Client: The target is a B3/B4 tRNA-binding domain-containing protein from Bacteroidales.

Target sequence: MLFFKYTSHYMGFCIVYFRIYNFAFMEMKIKIGEEILEVCSDFHVAVIYCKVKNTKHNDKLWDEIDLFTKKFTSSFSMEKIKKRPAIEATRDVYKRLGKDPNRYRPSGEALCRRLLKGQGLYQIDTIVDLINLVSLKTGYSIGGFDADKIEGNLRLGVGRANEPFEAIGRGTMNIEGLPVYRDSIGGIGNPSSDEERTKITSETKHLLMLINGYSGADGLKEAVDYSLELLRKYAYADQIKISIINGNN

Starting minibinder: MIVYLEFYIYNENLYKFYERIIPDDAEIIAEYSNQYIDIAKGFPDANAEIYVRTFEGKELARRKLH

This is the structural model for those sequences.
């Protein structure tokens, strides 16, 4: 009786709390700005939201990373990087917005180039490492954020002159002309870098992951499925919420 | 014992997926399923489905809402 009553009360409280909590936080909206749709009318973004547990390193994830990077470097060449659909489309959007993709390289392209130069992926933490594996495999530039640090809804727009943006590990970044996600405070990520305020840390409990489909919907579902596989295996993902969004949202 | 409770909403232009790990308990499954039924009402022109699966992916139950 006492154990069942305690368990039932605890479980009942958790269920009611999760209903209210999940409903409120599951209402985050992402709007794609008209200025993005003008240069990429078929833009799609896969939005992954979940509860996670991060760690500094995961040996089994790194076994997968090592296996994949060996295959990648043996079968891929520097000339083919720009021809990957996700990378080519992202570079084209940069050019249409007046931004030089060779100077402000999309992160998905940068990871591929790093591997082919023999440098390997950076080891950061389990969640960042798995996001980088997905980005490498798919070519997408992928944003990863501590969702508890995001204020309000998100809008994808274009960066303005002198807009504040502190790129993770790189200092102040000129984001004029770059696609940028903004919350109510400011920019949180662009295809070249995420922003320091909302970065993933060892304390991150809720992950927002944005897979940027400037190449359209093709391939996004597969990237989502692979992301879920890694998140379930290595980051204890639960309370998973996924949407694929386009300009009709 | 735990199960995966999965919820899909989809058509040609829409894809939503929810998943959570819960105890294999009829009251808890029903409570979350009722939330998904309410969500599905907002998407009357989409397919909406609920699944209960084991960790290995074996389907234990399904319910088509739309």
């Amino acid at each position: 009786m006492l154990f069942f009553k305690y368990t039932s009360h605890y479980m009942g409280f958790c269920i009611v709390y999760f209903r209210i909590y999940n409903f409120a936080f599951m209402e985050m909206k992402i709007k794609i700005g008209e200025e993005i749709l003008e240069v990429c009318s078929d833009f799609h973004v896969a939005v992954i939201y979940c509860k996670v547990k991060n760690t500094k390193h995961n040996d089994k994830l790194w076994d997968e990373i090592d296996l994949f990077t060996k295959k990648f470097t043996s079968s891929f060449s520097m000339e083919k990087i720009k021809k990957r659909p996700a990378i080519e489309a992202t570079r084209d959007v940069y050019k249409r917005l007046g931004k030089d993709p060779n100077r402000y390289r999309p992160s998905g392209e940068a990871l591929c180039r790093r591997l082919l130069k023999g440098q390997g992926l950076y080891q950061i933490d389990t969640i960042v490492d798995l996001i980088n594996l997905v980005s490498l495999k798919t070519g997408y530039s992928i944003g990863g954020f501590d969702a508890d640090k995001i204020e309000g809804n998100l809008r994808l727009g274009v960066g303005r002159a002198n807009e504040p943006f502190e790129a993770i590990g790189r200092g102040t970044m000129n984001i004029e002309g770059l696609p940028v996600y903004r919350d109510s405070i400011g920019g949180i990520g662009n295809p070249s870098s995420d922003e320091e305020r909302t970065k993933i840390t060892s304390e991150t409990k809720h992950l927002l992951m944005l897979i940027n489909g400037y190449s359209g919907a093709d391939g996004l579902k597969e990237a989502v499925d692979y992301s879920l596989e890694l998140l379930r295996k290595y980051a204890y993902a639960d309370q998973i919420k996924i949407s694929i969004i386009n300009g009709n949202n | 014992m735990i199960v995966y409770l999965e919820f899909y909403i989809y058509n040609e232009n829409l894809y939503k997926f929810y998943e959570r790990i819960i105890p294999d308990d009829a009251e808890i499954i029903a409570e979350y399923s009722n939330q998904y039924i309410d969500i599905a009402k907002g998407f009357p022109d989409a397919n909406a489905e609920i699944y209960v699966r084991t960790f290995e992916g074996k389907e234990l139950a399904r319910r088509k809402l739309h």

Consultant: The structures and binding effects are computed rather than measured, so they may be mistaken.

Client: Binder I21, on strand 2, lies against target D238 and makes a backbone hydrogen bond to it. Is binding impaired by I21V?

Consultant: Yes, severely, according to the prediction. The binder has no reliable placement. Valine is only one carbon smaller, so isoleucine's extra reach may matter here.

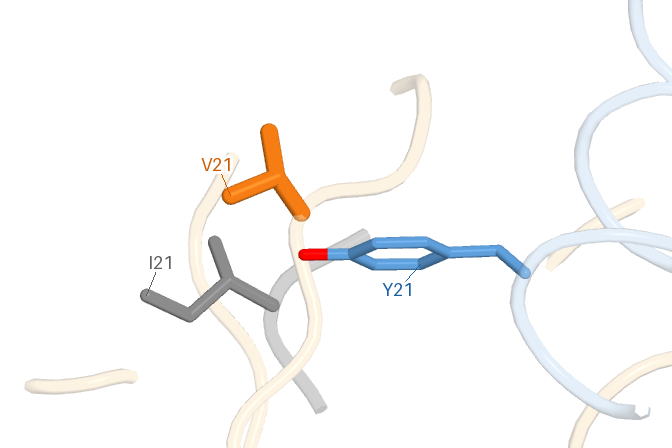
I21V near target Y21, with the old binder laid onto the new pose, the old side chain gray, the new one orange and target residues blue. Here and below, any dashes link polar atoms that lie close in one sampled model; a bond that most other predictions lack is treated as absent in the text.

Client: On the same strand, Y15 touches target K221, I242 and I244, and pairs its backbone with I244. I'm deciding whether to order Y15F. Does it bind better or worse than the working design?

Consultant: Worse; predicted binding drops, and the pose becomes uncertain. The mutation removes only a hydroxyl, which may suit the polar surroundings of target K221.

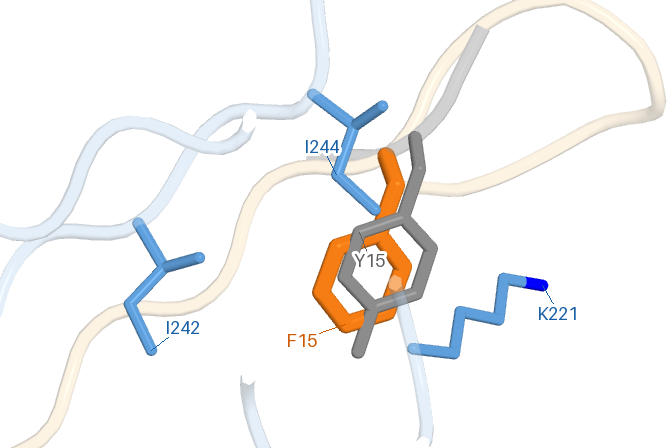
Y15F with target K221, I242 and I244.

Client: Binder F17 rests against target L228 and I242, with a backbone hydrogen bond to I242, which Y15 also touches. Quick sanity check on Y15Q with F17E: gain, loss, or wash?

Consultant: A large predicted loss. No dependable pose emerges. Replacing two rings with polar groups probably leaves the hydrophobic patch poorly covered, though I can't apportion the blame.

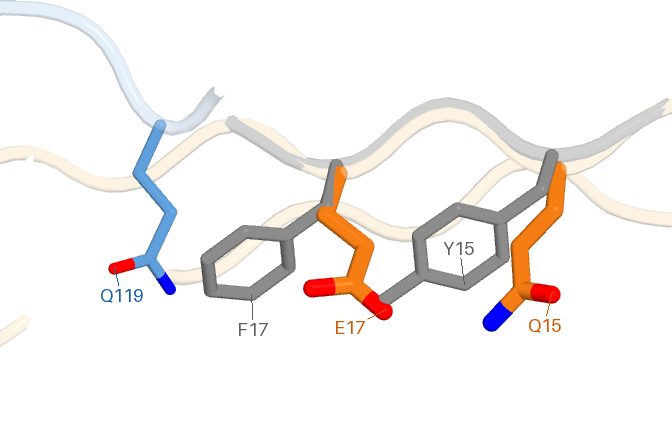
Y15Q and F17E near target Q119, with the old binder overlaid.

Client: Binder E19 forms a salt bridge with target R232, touches I240 and pairs its backbone with Q239 and I240. E31, on binder helix 1, has no steady contact. Does E19I with E31I represent an improvement?

Consultant: No, a major regression in modelled binding. The binder's position is unresolved. Isoleucine cannot form the salt bridge, a plausible cause, but E31I could contribute too.

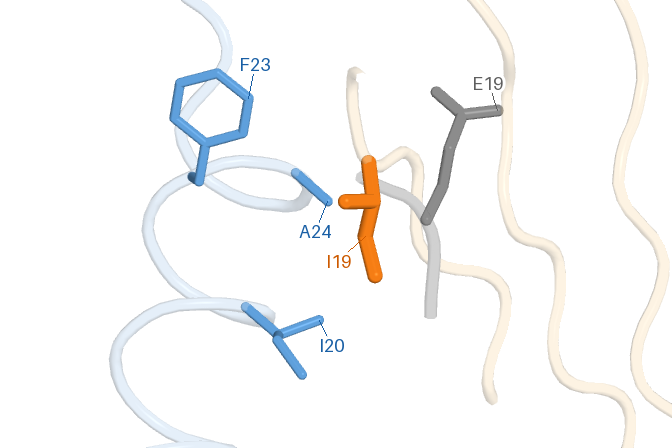
E19I near target I20, F23 and A24, with the old binder overlaid.

Client: L14, on binder strand 2, has no consistent target partner. I'd welcome your opinion on whether L14V pushes affinity up or down.

Consultant: Up, in the prediction, so L14V enters the working design. The pose shifts, but V14 has no steady contact to explain the gain. Valine's preference for strands may help support neighbouring Y15.

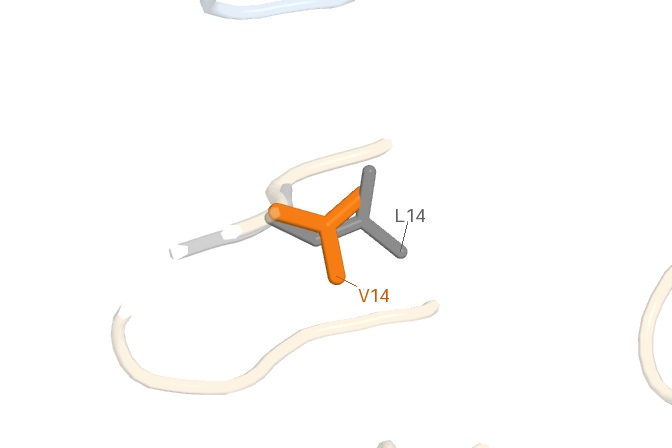
L14V, with no target residue close enough to draw.

Client: Y15 now touches target K221 and I244, keeping its backbone bond. Would Y15M tighten or loosen the grip?

Consultant: It's expected to loosen it greatly. The design finds no convincing pose. Methionine is hydrophobic, but its flexible chain probably substitutes poorly for a flat ring with a polar tip.

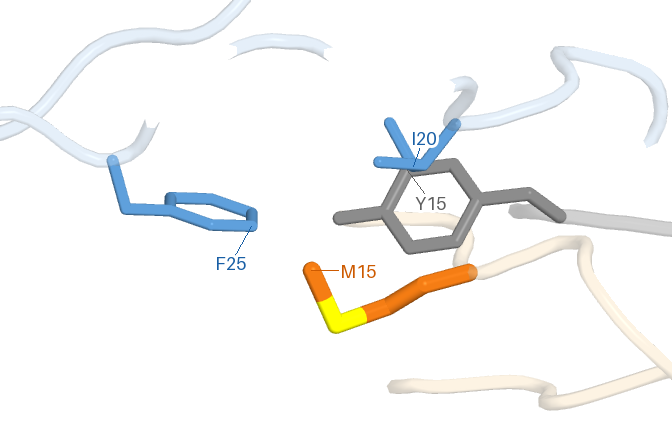
Y15M near target I20 and F25, with the old binder overlaid.

Client: With V14 in place and Y15 against target K221 and I244, is binding impaired by Y15F?

Consultant: Yes, predicted binding is heavily impaired. The pose moves, although F15 retains both contacts and the backbone bond. The hydroxyl again seems to matter, but the contacts don't show why.

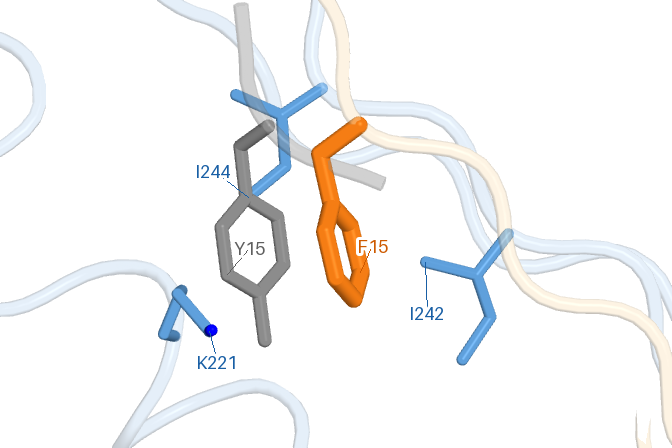
Y15F beside target K221, I242 and I244.

Client: D38, on binder helix 1, makes no lasting target contact. If I order D38V, should I expect better or worse binding?

Consultant: Far worse, by the prediction, with no trustworthy pose. No lost contact accounts for it. Valine is a poor helix former and removes a charge, so it might disturb the binder itself.

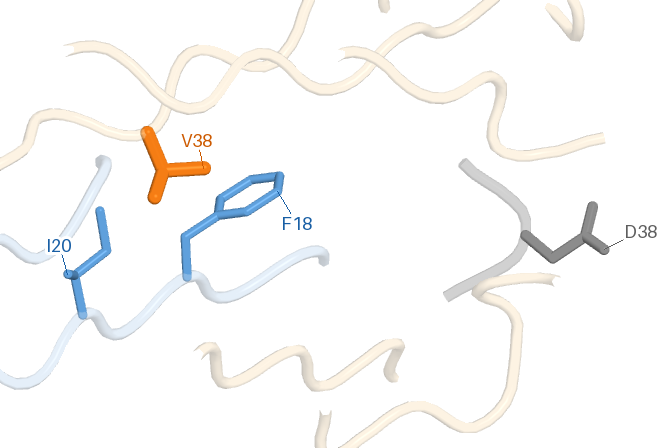
D38V near target F18 and I20, with the old binder overlaid.

Client: Binder R20 leans on target Q239, and I21 on D238. R20K with I21P: gain, loss, or wash?

Consultant: A steep computed loss. The placement is uncertain. Proline lacks a backbone NH and tends to disrupt strands, making it a suspect, though its effect can't be separated from lysine's.

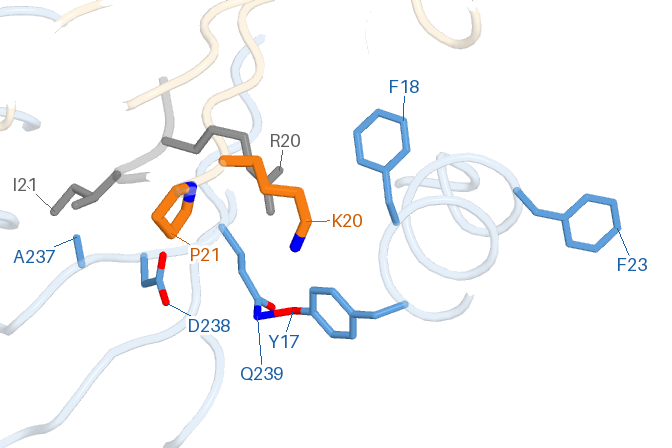
R20K and I21P with target residues including A237, D238 and Q239.

Client: N13 sits in a binder loop without a steady partner, while Y15 meets target K221 and I244. Is N13D with Y15E an improvement?

Consultant: No, a large predicted regression, and no clear pose remains. Acidic residues might look attractive near target K221, but they probably cannot compensate for losing the ring. Neither mutation is isolated here.

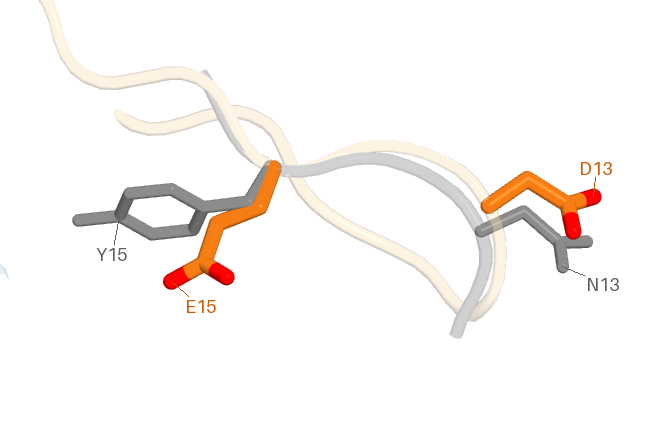
N13D and Y15E, with the old binder overlaid and no target residue close enough to draw.

Client: Q35, on binder helix 1, rests against the target's Y21. In your opinion, does Q35E push affinity up or down?

Consultant: Sharply down, as modelled. The binder has no well-defined position. Glutamate has nearly the same shape, so the likely problem is placing a negative charge beside that aromatic ring.

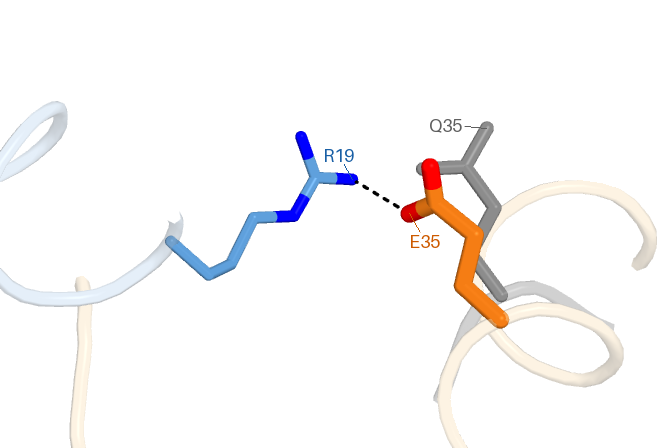
Q35E near target R19, with the old binder overlaid.

Client: Returning to binder I21, which contacts target D238, would I21N tighten or loosen the grip?

Consultant: Loosen it considerably, the prediction says. The pose is too uncertain to assign contacts. Together with the valine result, this suggests a need for enough nonpolar bulk, even beside an aspartate.

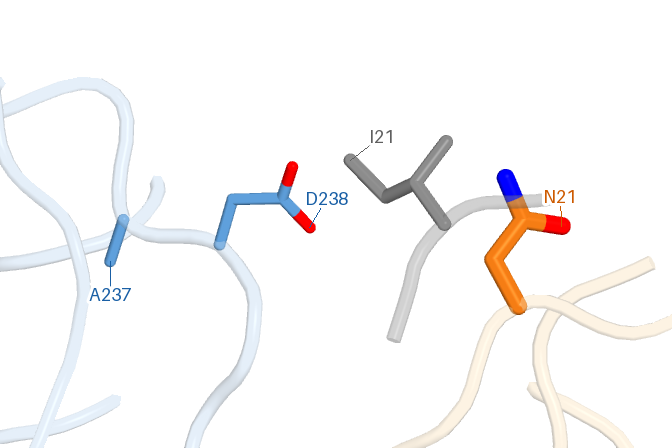
I21N with target A237 and D238.

Client: R20A with I21N changes the binder residues touching target Q239 and D238. Is binding impaired?

Consultant: Yes, it's predicted to be badly impaired, again without a reliable pose. I21N alone already produces a large drop, so this design says little about R20A.

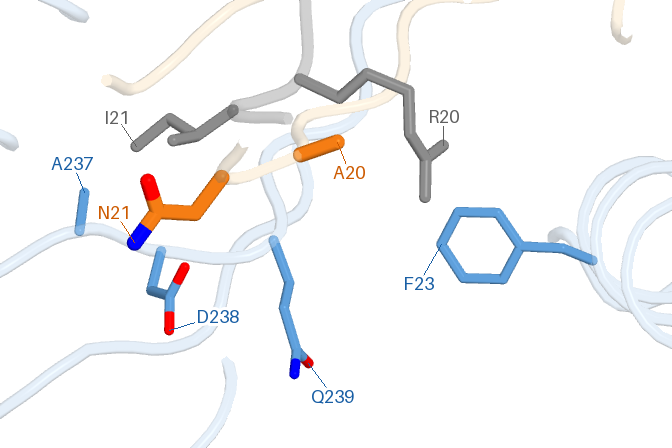
R20A and I21N with target F23, A237, D238 and Q239.

Client: I'm considering ordering N13Q, at the binder loop position with no regular contact. Does it bind better or worse than the working design?

Consultant: Much worse in the prediction. Q13 just grazes target N248, and the pose shifts. Asparagine may support a loop shape that glutamine favors less; that faint contact explains little.

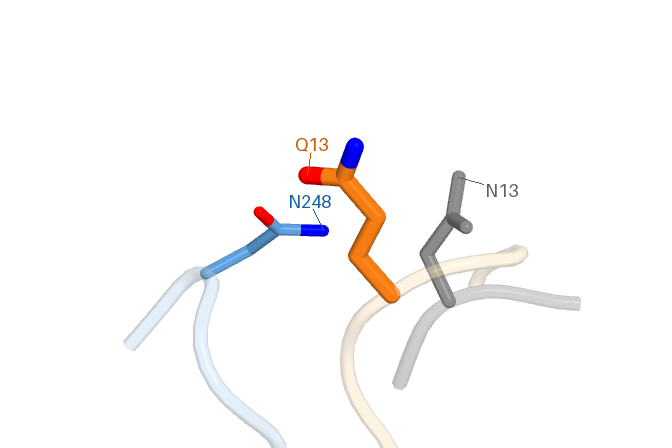
N13Q with target N248.

Client: Y18, on binder strand 2, lies along target K241. Quick check on Y18T: gain, loss, or wash?

Consultant: A heavy predicted loss, with the binder's placement in doubt. Threonine suits strands, but is probably too short to cover the lysine's hydrocarbon chain as a ring can.

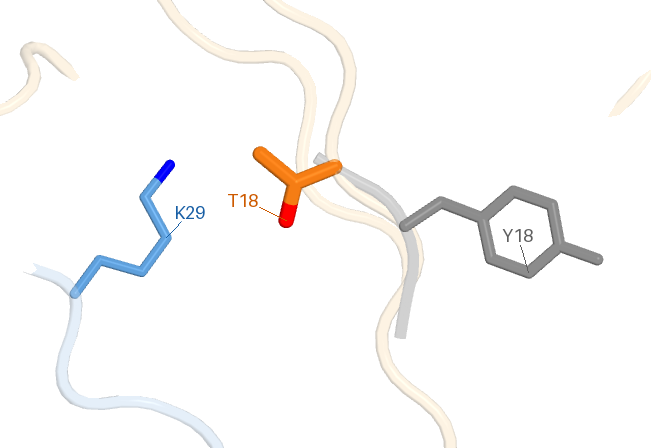
Y18T near target K29, with the old binder overlaid.

Client: Binder Y15 contacts target K221 and I244, and Q35 contacts target Y21. Does Y15F with Q35K improve binding?

Consultant: No, computed binding regresses. F15 preserves the contacts and backbone bond, while K35 has no steady partner. The drop is milder than for Y15F alone in this working design, so Q35K doesn't appear to add harm.

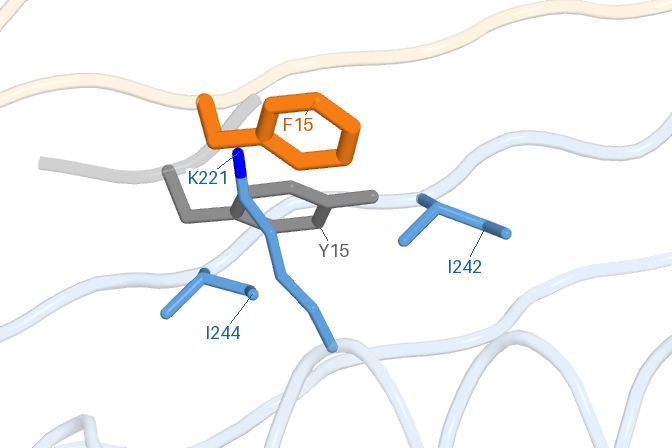
Y15F with target K221, I242 and I244.

Client: E6, on binder strand 1, has no stable target contact. What's your view on E6Q: affinity up or down?

Consultant: Predicted affinity goes up substantially, and E6Q joins L14V in the working design. The pose shifts, and Q6 lightly brushes target R232, hardly enough to explain the gain. Removing a negative charge may ease repulsion near binder E19, that arginine's salt bridge partner.

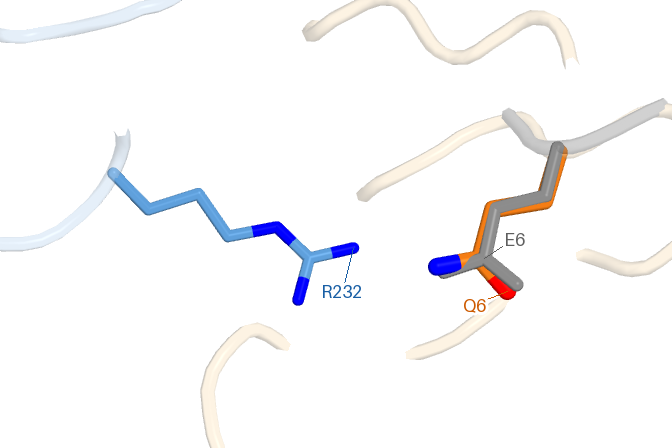
E6Q with target R232.

Client: Neither I2 on binder strand 1 nor D38 on helix 1 consistently touches the target. Would I2M with D38E tighten or loosen the grip?

Consultant: Tighten it, as modelled, so both are kept. Neither new residue makes a steady contact, and neither can take sole credit. Glutamate keeps the charge that valine removes at position 38 and suits a helix better, which may help indirectly.

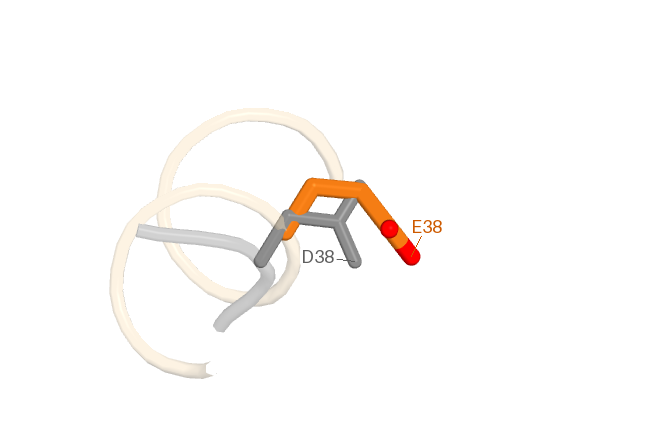
D38E, with no target residue close enough to draw.

Client: Which design ranks highest overall?

Consultant: The one carrying I2M, E6Q, L14V and D38E. Its predicted binding is far better than the start's, with a confidently modelled interface.

Its sequence: MMVYLQFYIYNENVYKFYERIIPDDAEIIAEYSNQYIEIAKGFPDANAEIYVRTFEGKELARRKLH

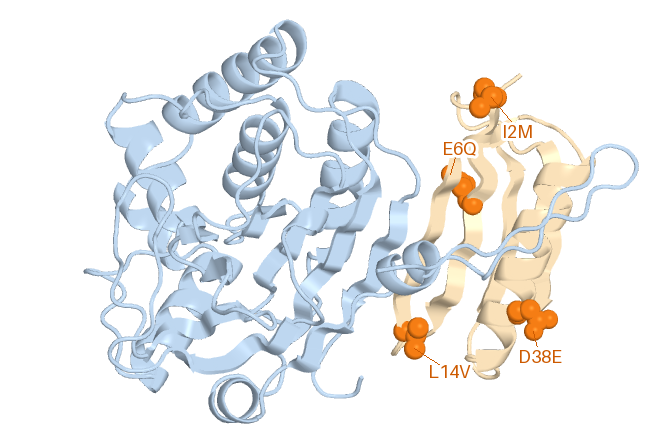
The whole complex, with the target pale blue, the binder pale orange and the side chains changed by I2M, E6Q, L14V and D38E as orange spheres.

Client: What does this target want from a binder?

Consultant: The predictions favor a strand running alongside target residues 238 to 244, held by backbone hydrogen bonds from binder positions 15, 17, 19 and 21. They favor tyrosine at 15 against target K221 and I244, isoleucine at 21 against target D238, and tyrosine at 18, which covers target K241 and, in the final design, hydrogen bonds to target E27.

The modelled interface also uses F17's ring over target L228 and I242, E19's charge opposite target R232, and R20's long chain against target Q239, though these are only varied alongside other mutations. Binder K16 hydrogen bonds to target S243 and is never varied.

The predictions argue against shrinking the contact side chains, swapping rings for charges, dropping Y15's hydroxyl or putting proline in the strand. Gains come from outside the main contacts: glutamine at 6, valine at 14, and M2 with E38. Those outer positions still need care, since N13Q, Q35E and D38V each sharply lower predicted binding.